The binder covers a surface of the bacterial tRNA threonylcarbamoyladenosine biosynthesis protein TsaE that centers on an exposed β-strand. To one side lies a loop bearing a phenylalanine, and to the other a loop and helix rich in charged side chains.

Target sequence: MDQSSETRSPQQTVETARAFAASIRPGDVIALSGPLGAGKTLFARGVIAALQGGLDTFQGSPTFALVQEYLTAAFPVYHFDFYRIRNARELFDIGWDEYCSGRAVCIVEWAERFPEVLPGHTRWVTFEITGDELRVIRFSQPGQRGL

Starting design, a 74-residue minibinder: MLENYELVQKDIYLLDDEEFKELLKYFGLPDVGLEKLEKIEGAFATIDEDKVLIVSARRNEDGRIYVFVDFYKR

In silico complex, binder last:
Amino acid sequence: MDQSSETRSPQQTVETARAFAASIRPGDVIALSGPLGAGKTLFARGVIAALQGGLDTFQGSPTFALVQEYLTAAFPVYHFDFYRIRNARELFDIGWDEYCSGRAVCIVEWAERFPEVLPGHTRWVTFEITGDELRVIRFSQPGQRGL
Amino acid sequence: MLENYELVQKDIYLLDDEEFKELLKYFGLPDVGLEKLEKIEGAFATIDEDKVLIVSARRNEDGRIYVFVDFYKR
């Protein structure tokens, strides 16, 4: 059964991410899809913070990272952004198949760009812009595409 | 070396030349010149007393640069 949440602010997006994180287990792959500015990055950071008991960022980032590995929780958390990927080979160049083969949790922004690299148990979270700060966040069941 | 530090985060970037120069500047590292790129291994940047990072990089076949940043904390 798919679930959805309506959010009216960036803070509510973070709260929704924190609540979602309670259902995450080692080995999960979370695919985030939706238009630019829909809150995917904010949601991803909220999930990471919840899994690690906070987010201790060193410095911002000068540009979008391809992957960020957070190593302080009970299991690794990997945050991917497929936006700048030109082809799937670039993911394999950094060892994508090894990232998703263990106990780590993978959170993948723009995952719909390369759905063929995602495992069958991928959990989709779909974002929709419905107004100025209004969003709908939909949570698909495991094994279902949430495009 | 880094005996009292724990690796807490790793970043990987895929950058063009200008983005790589910006990243080095952002982390306070010297411009090492693009002709020496494949030898960039273990460049240190100290953020504060408890935090350091190590940057390495290699050029890809398509001319872009893979940049690896390891973040350590004590």
């Amino acid at each position: 059964m798919d679930q959805s949440s309506e959010t009216r602010s960036p803070q509510q997006t973070v709260e929704t991410a924190r609540a979602f994180a309670a259902s995450i287990r080692p080995g999960d792959v979370i695919a985030l899809s939706g238009p630019l500015g829909a809150g995917k990055t904010l949601f991803a950071r909220g999930v990471i913070a919840a899994l690690q008991g906070g987010l201790d960022t060193f410095q911002g980032s000068p540009t979008f990272a391809l992957v960020q590995e957070y190593l302080t929780a009970a299991f690794p958390v990997y945050h991917f952004d497929f936006y700048r990927i030109r082809n799937a080979r670039e993911l394999f160049d950094i060892g994508w198949d090894e990232y998703c083969s263990g106990r780590a949790v993978c959170i993948v922004e723009w995952a719909e760009r390369f759905p063929e690299v995602l495992p069958g148990h991928t959990r989709w979270v779909t974002f929709e812009i419905t107004g100025d700060e209004l969003r709908v966040i939909r949570f698909s069941q495991p094994g279902q595409r949430g495009l | 070396m880094l005996e009292n530090y724990e690796l807490v985060q790793k970043d990987i970037y895929l950058l063009d030349d200008e983005e790589f120069k910006e990243l080095l500047k952002y982390f306070g590292l010297p411009d090492v010149g693009l002709e020496k790129l494949e030898k960039i291994e273990g460049a240190f940047a100290t953020i504060d007393e408890d935090k350091v990072l190590i940057v390495s990089a290699r050029r890809n076949e398509d001319g872009r640069i893979y940049v690896f940043v390891d973040f350590y904390k004590r």

All structures and outcomes here are computed predictions, not laboratory measurements.

At the start, the binder's first strand pairs with target Leu66 through Leu71 by backbone hydrogen bonds. Each design makes one or two swaps in the reference, the best binder so far, and is compared with it.

What happens on changing aspartate 62 to glutamate? The aspartate sits in a binder loop, near the like charge of target Glu90.

Result: The design ranks about level with the reference and is set aside. The longer side chain forms a salt bridge with target Arg89 but stays close to Glu90, so attraction and repulsion may offset each other.

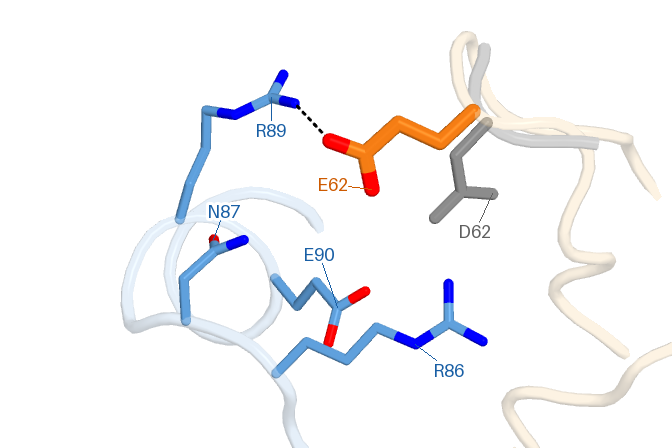
Aspartate 62 (gray) to glutamate (orange), with target Arg86, Asn87, Arg89 and Glu90 in blue. These views use one predicted model apiece and draw its polar contacts as dashes; only those that persist from model to model count as bonds in the text.

How does leucine 15 to phenylalanine fare? This first-strand leucine only grazes target Thr63.

Result: Predicted binding is about the same, and the reference stands. The ring packs against Thr63, but binder Tyr13 loses that contact and binder Leu23 leaves target Pro62, suggesting an even trade.

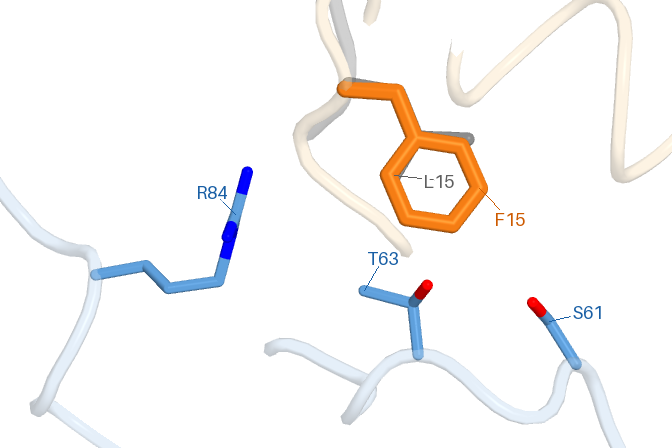
Leucine 15 to phenylalanine, beside target Ser61, Thr63 and Arg84.

What about isoleucine 12 to valine, also in the first strand? The isoleucine makes backbone hydrogen bonds with target Leu66 and Val67 and rests against Val67 and Ile94.

Result: The two score alike, so isoleucine stays. Valine, one carbon shorter, no longer reaches target Ile94 but keeps the backbone bonds and the Val67 contact, which may be the more important part.

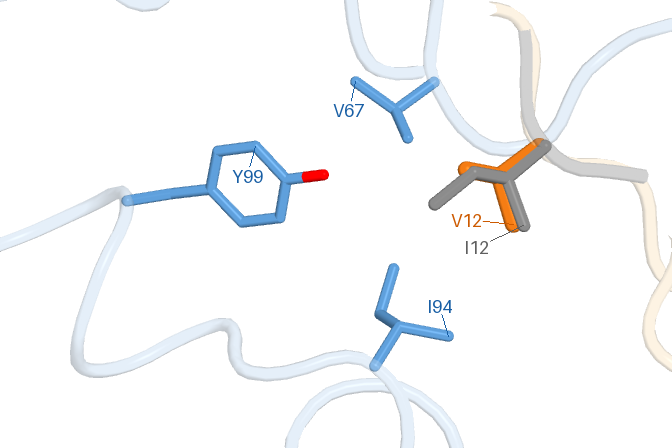
Isoleucine 12 to valine, near target Val67, Ile94 and Tyr99.

What if leucine 15 to phenylalanine comes with tyrosine 66 to phenylalanine? The leucine brushes target Thr63, while the fourth-strand tyrosine hydrogen-bonds to target Asp93 and lies against it and Ile94.

Result: The ranking hardly moves, and neither swap is kept. Binder Phe15 again meets target Thr63. Binder Phe66, lacking the hydroxyl, loses the hydrogen bond but contacts target Glu90, Asp93 and Ile94, so the ring may suffice.

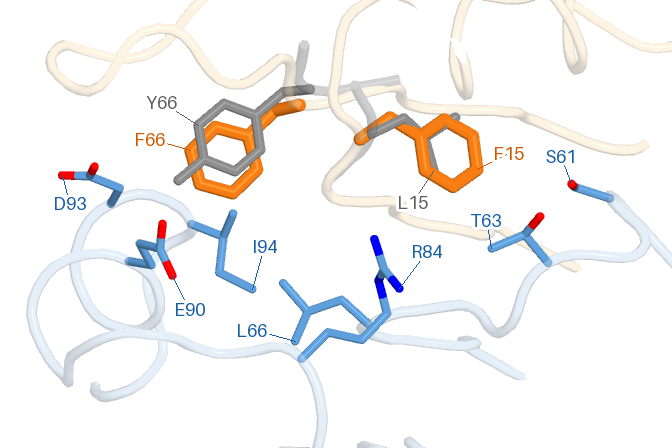
Tyrosine 66 to phenylalanine and leucine 15 to phenylalanine, with target Thr63, Glu90, Asp93 and Ile94.

How do leucine 7 to alanine and leucine 23 to valine do together? Binder Leu7, in the first strand, touches target Leu71, and binder Leu23, in the first helix, touches target Pro62.

Result: This is a comparable predicted binder, and the reference is unchanged. Valine still reaches Pro62, whereas alanine scarcely meets Leu71 and binder Lys10 loses its contact there. Side-chain packing on target Leu71 seems to matter little.

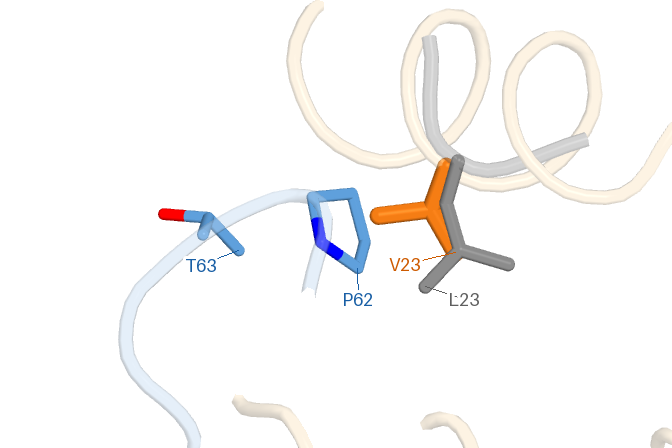
Leucine 23 to valine, beside target Pro62 and Thr63.

What comes of lysine 51 to valine with arginine 64 to glutamate? The third-strand lysine leans on target Phe58. The fourth-strand arginine forms a salt bridge with target Glu90 and lies against the like-charged Arg86.

Result: The pair scores about even with the reference and is dropped. Valine keeps the Phe58 contact. Glutamate bridges to target Arg86 but sits near Glu90, apparently exchanging one attraction and one repulsion for another of each.

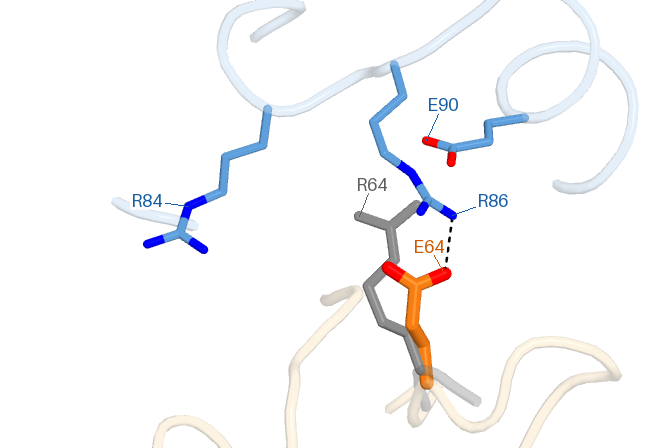
Arginine 64 to glutamate, among target Arg84, Arg86 and Glu90.

What is the effect of arginine 58 to leucine? This third-strand arginine makes only glancing contact with target Asp93.

Result: Predicted binding holds steady, and arginine remains. Leucine finds no lasting partner. Binder Ile12 and Leu14 lose contact with target Ile94 and Glu90, respectively, and binder Tyr66 loses its hydrogen bond to target Asp93, so these interactions look dispensable.

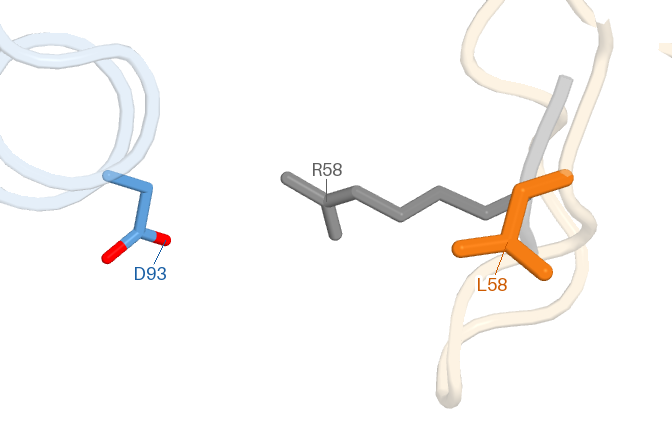
Arginine 58 to leucine, near target Asp93.

What happens when proline 30 to glutamate accompanies aspartate 62 to glutamate? Both lie in binder loops, the proline without a stable target contact and the aspartate near target Glu90.

Result: The design ranks higher and becomes the reference, carrying both swaps forward. Binder Glu62 bridges to target Arg89, here without the close approach to Glu90, while binder Glu30 has no steady partner. Since the swap at 62 was neutral alone, position 30 probably contributes, by itself or in combination, though its contacts do not show how.

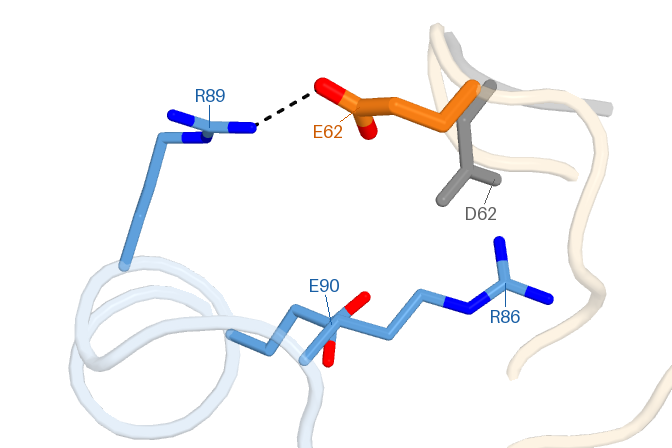
Aspartate 62 to glutamate, with target Arg86, Arg89 and Glu90.

How does valine 8 to tyrosine fare? The first-strand valine touches target Phe58 and Thr72 and shares a backbone hydrogen bond with Leu71.

Result: It ranks alongside the new reference and is not adopted. The backbone bond survives, but both side-chain contacts go, and binder Ile47, Lys51 and Phe71 part from target Phe58. The backbone may count for more than the side chain here.

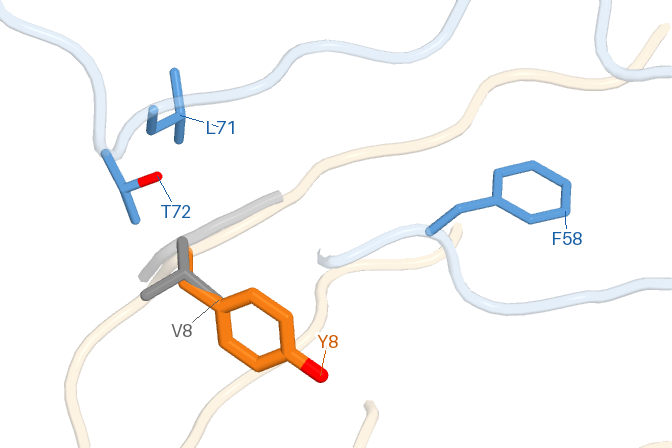
Valine 8 to tyrosine, beside target Phe58, Leu71 and Thr72.

What about glutamine 9 to threonine with lysine 10 to tyrosine, further along that strand? The glutamine rests on target Tyr70. The lysine pairs with the backbone of target Glu69 and touches Glu69 and Leu71.

Result: The design scores far below the reference and is discarded. Threonine hydrogen-bonds to the Glu69 backbone, and tyrosine keeps the pairing there while adding a hydrogen bond to target Tyr99. However, binder Leu7 leaves target Leu71, and binder Val8 loses its backbone bond to Leu71 and its Phe58 contact. Fraying of the strand pairing is a plausible cause, though neither swap can be singled out.

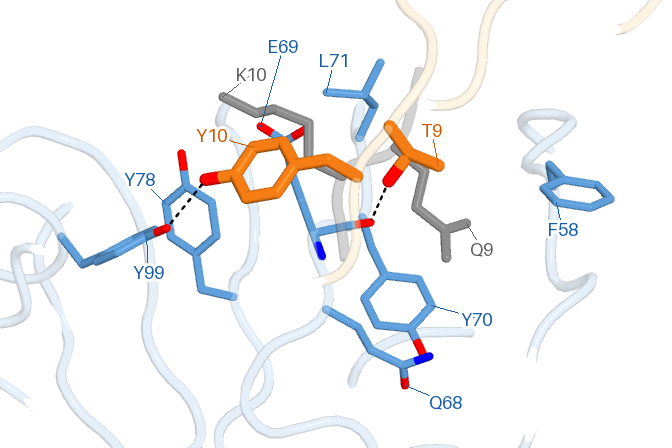
Lysine 10 to tyrosine and glutamine 9 to threonine, with target Glu69, Tyr70, Leu71 and Tyr99.

What follows from valine 8 to leucine with leucine 15 to glutamine? The valine pairs with target Leu71 and touches Phe58 and Thr72, while the leucine skims target Thr63 and Arg84.

Result: The swaps are predicted to impair binding severely and are not kept. The binder cannot be placed reliably on the target, so no contacts explain the loss. Each position has tolerated an aromatic ring, and either new residue, or their combination, could be responsible.

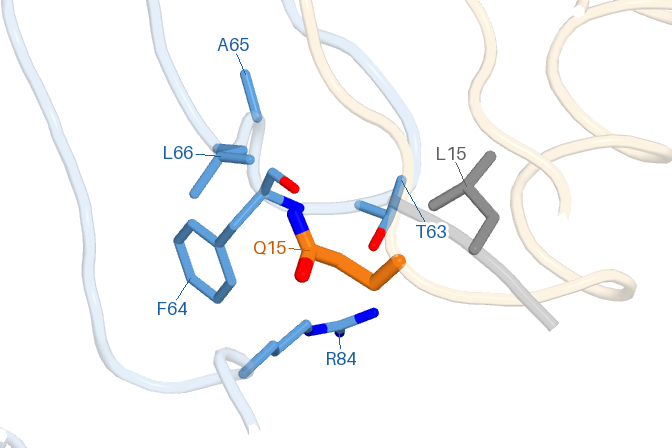
Leucine 15 to glutamine, overlaid on the earlier design's pose, near target Thr63, Phe64 and Arg84.

How do lysine 51 to methionine and lysine 73 to tryptophan do? Binder Lys51 lies against target Phe58, and binder Lys73, in the fourth strand, has no regular target contact.

Result: The ranking is essentially unchanged, and both lysines stay. Methionine only grazes Phe58, and tryptophan finds no partner. Binder Gln9, Tyr26 and Phe27 gain contacts with target Phe58 as binder Val8 loses one, a rearrangement that seems to bring no net benefit.

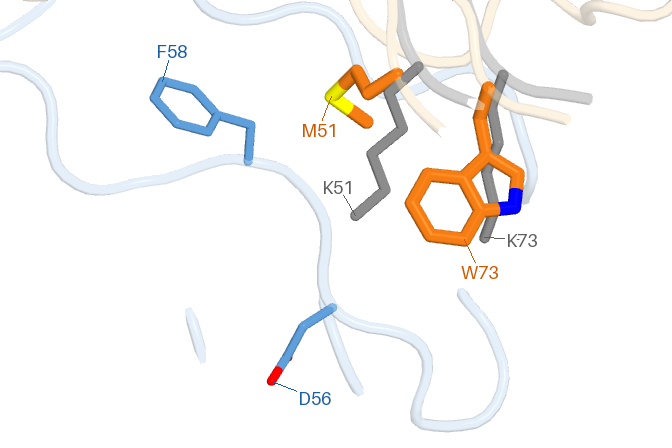
Lysine 51 to methionine and lysine 73 to tryptophan, with target Asp56 and Phe58.

What does leucine 7 to valine do? The leucine sits against target Leu71.

Result: The design scores on a par with the reference, which stands. Valine makes the same contact, so a smaller hydrophobic side chain appears sufficient.

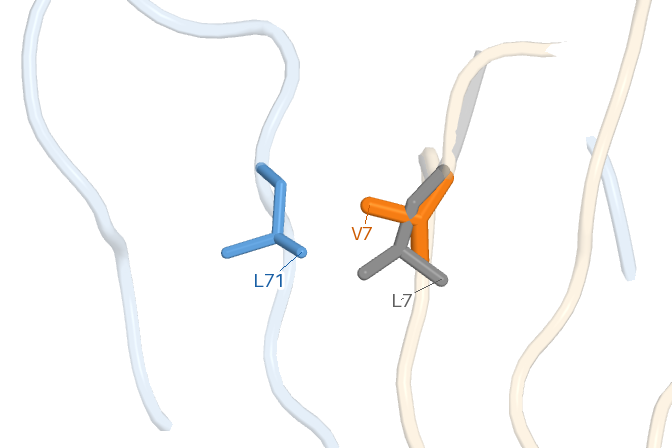
Leucine 7 to valine, beside target Leu71.

What if leucine 7 to valine is paired with glutamate 62 to phenylalanine? The leucine touches target Leu71, and the loop glutamate bridges to target Arg89.

Result: This is a similar predicted binder, and neither swap is retained. Valine keeps its contact, and phenylalanine settles against target Asn87 and Glu90. Binder Glu61 takes over the salt bridge to target Arg89, which may compensate.

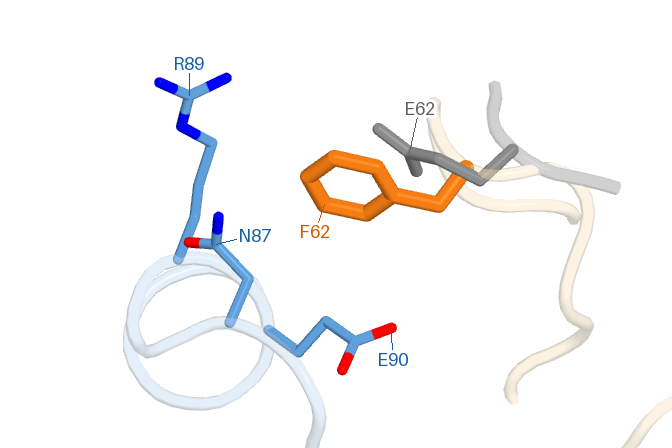
Glutamate 62 to phenylalanine, with target Asn87, Arg89 and Glu90.

How does aspartate 50 to tyrosine fare? This third-strand aspartate has no persistent contact with the target.

Result: The swap is predicted to improve binding, and this design becomes the reference. Tyrosine packs against target Phe58. Binder Gln9 now also touches Phe58 and hydrogen-bonds to its backbone, although binder Val8 loses contact with it. Replacing a charge with an aromatic ring probably gives this hydrophobic side chain better cover.

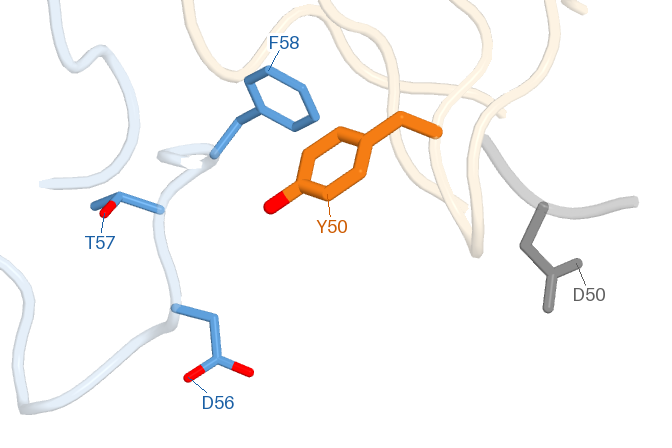
Aspartate 50 to tyrosine, with the old binder overlaid on the new pose, near target Asp56, Thr57 and Phe58.

What does leucine 7 to tyrosine do? The leucine still rests on target Leu71.

Result: The design ranks lower, so leucine stays. Tyrosine touches Leu71, but binder Val8 loses its backbone bond to that residue and its contact with target Thr72, and binder Lys10 also leaves Leu71. Since alanine and valine were tolerated in earlier designs, the bulky ring may be prying the strands apart.

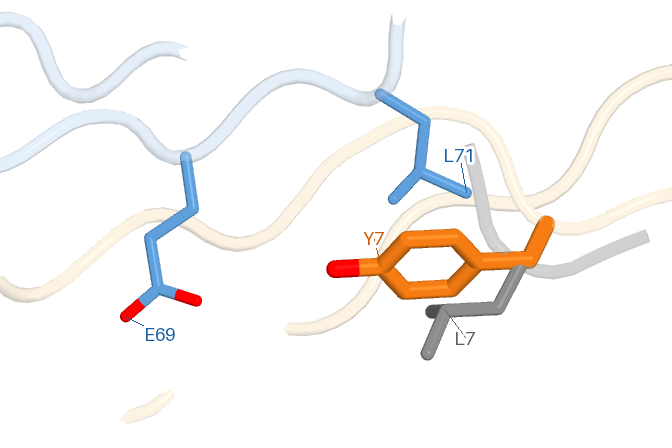
Leucine 7 to tyrosine, beside target Glu69 and Leu71.

Which design is best overall? It combines proline 30 to glutamate, aspartate 50 to tyrosine and aspartate 62 to glutamate, and it ranks far higher than the start, with a confidently predicted interface.

Final sequence: MLENYELVQKDIYLLDDEEFKELLKYFGLEDVGLEKLEKIEGAFATIDEYKVLIVSARRNEEGRIYVFVDFYKR

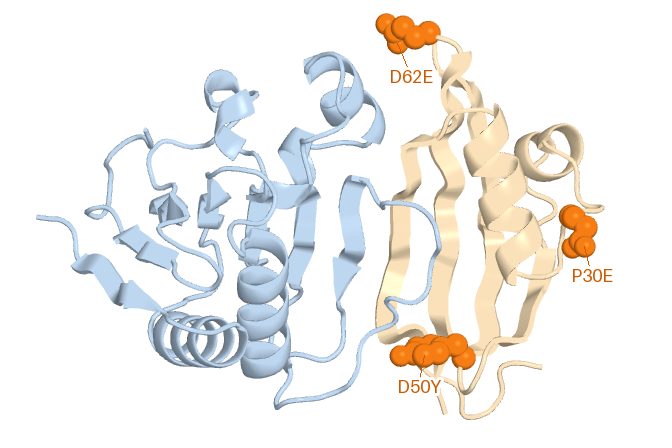
The final complex, with the target pale blue, the binder pale orange and side chains that differ from the start as orange spheres.

What does this target want from a binder? The predictions favor an intact strand pairing, with binder positions 8, 10 and 12 bonded to the backbone of target Leu71, Glu69, Val67 and Leu66. Small or medium aliphatic side chains suit position 7, and isoleucine or valine suits 12.

On the flanks, they favor tyrosine at binder position 50 against target Phe58, and glutamate at 62, facing target Arg89, together with glutamate at 30. Either tyrosine or phenylalanine serves at binder position 66, over target Asp93 and Ile94. The target patch around Arg86 and Glu90 mixes charges, and reversing the binder's charge at 64 shows no predicted gain.

The predictions disfavor tyrosine at binder position 7, threonine at 9 combined with tyrosine at 10, and leucine at 8 combined with glutamine at 15. The first two of these gain contacts but lose the backbone bond to target Leu71, suggesting that new contacts are a poor exchange for the strand pairing.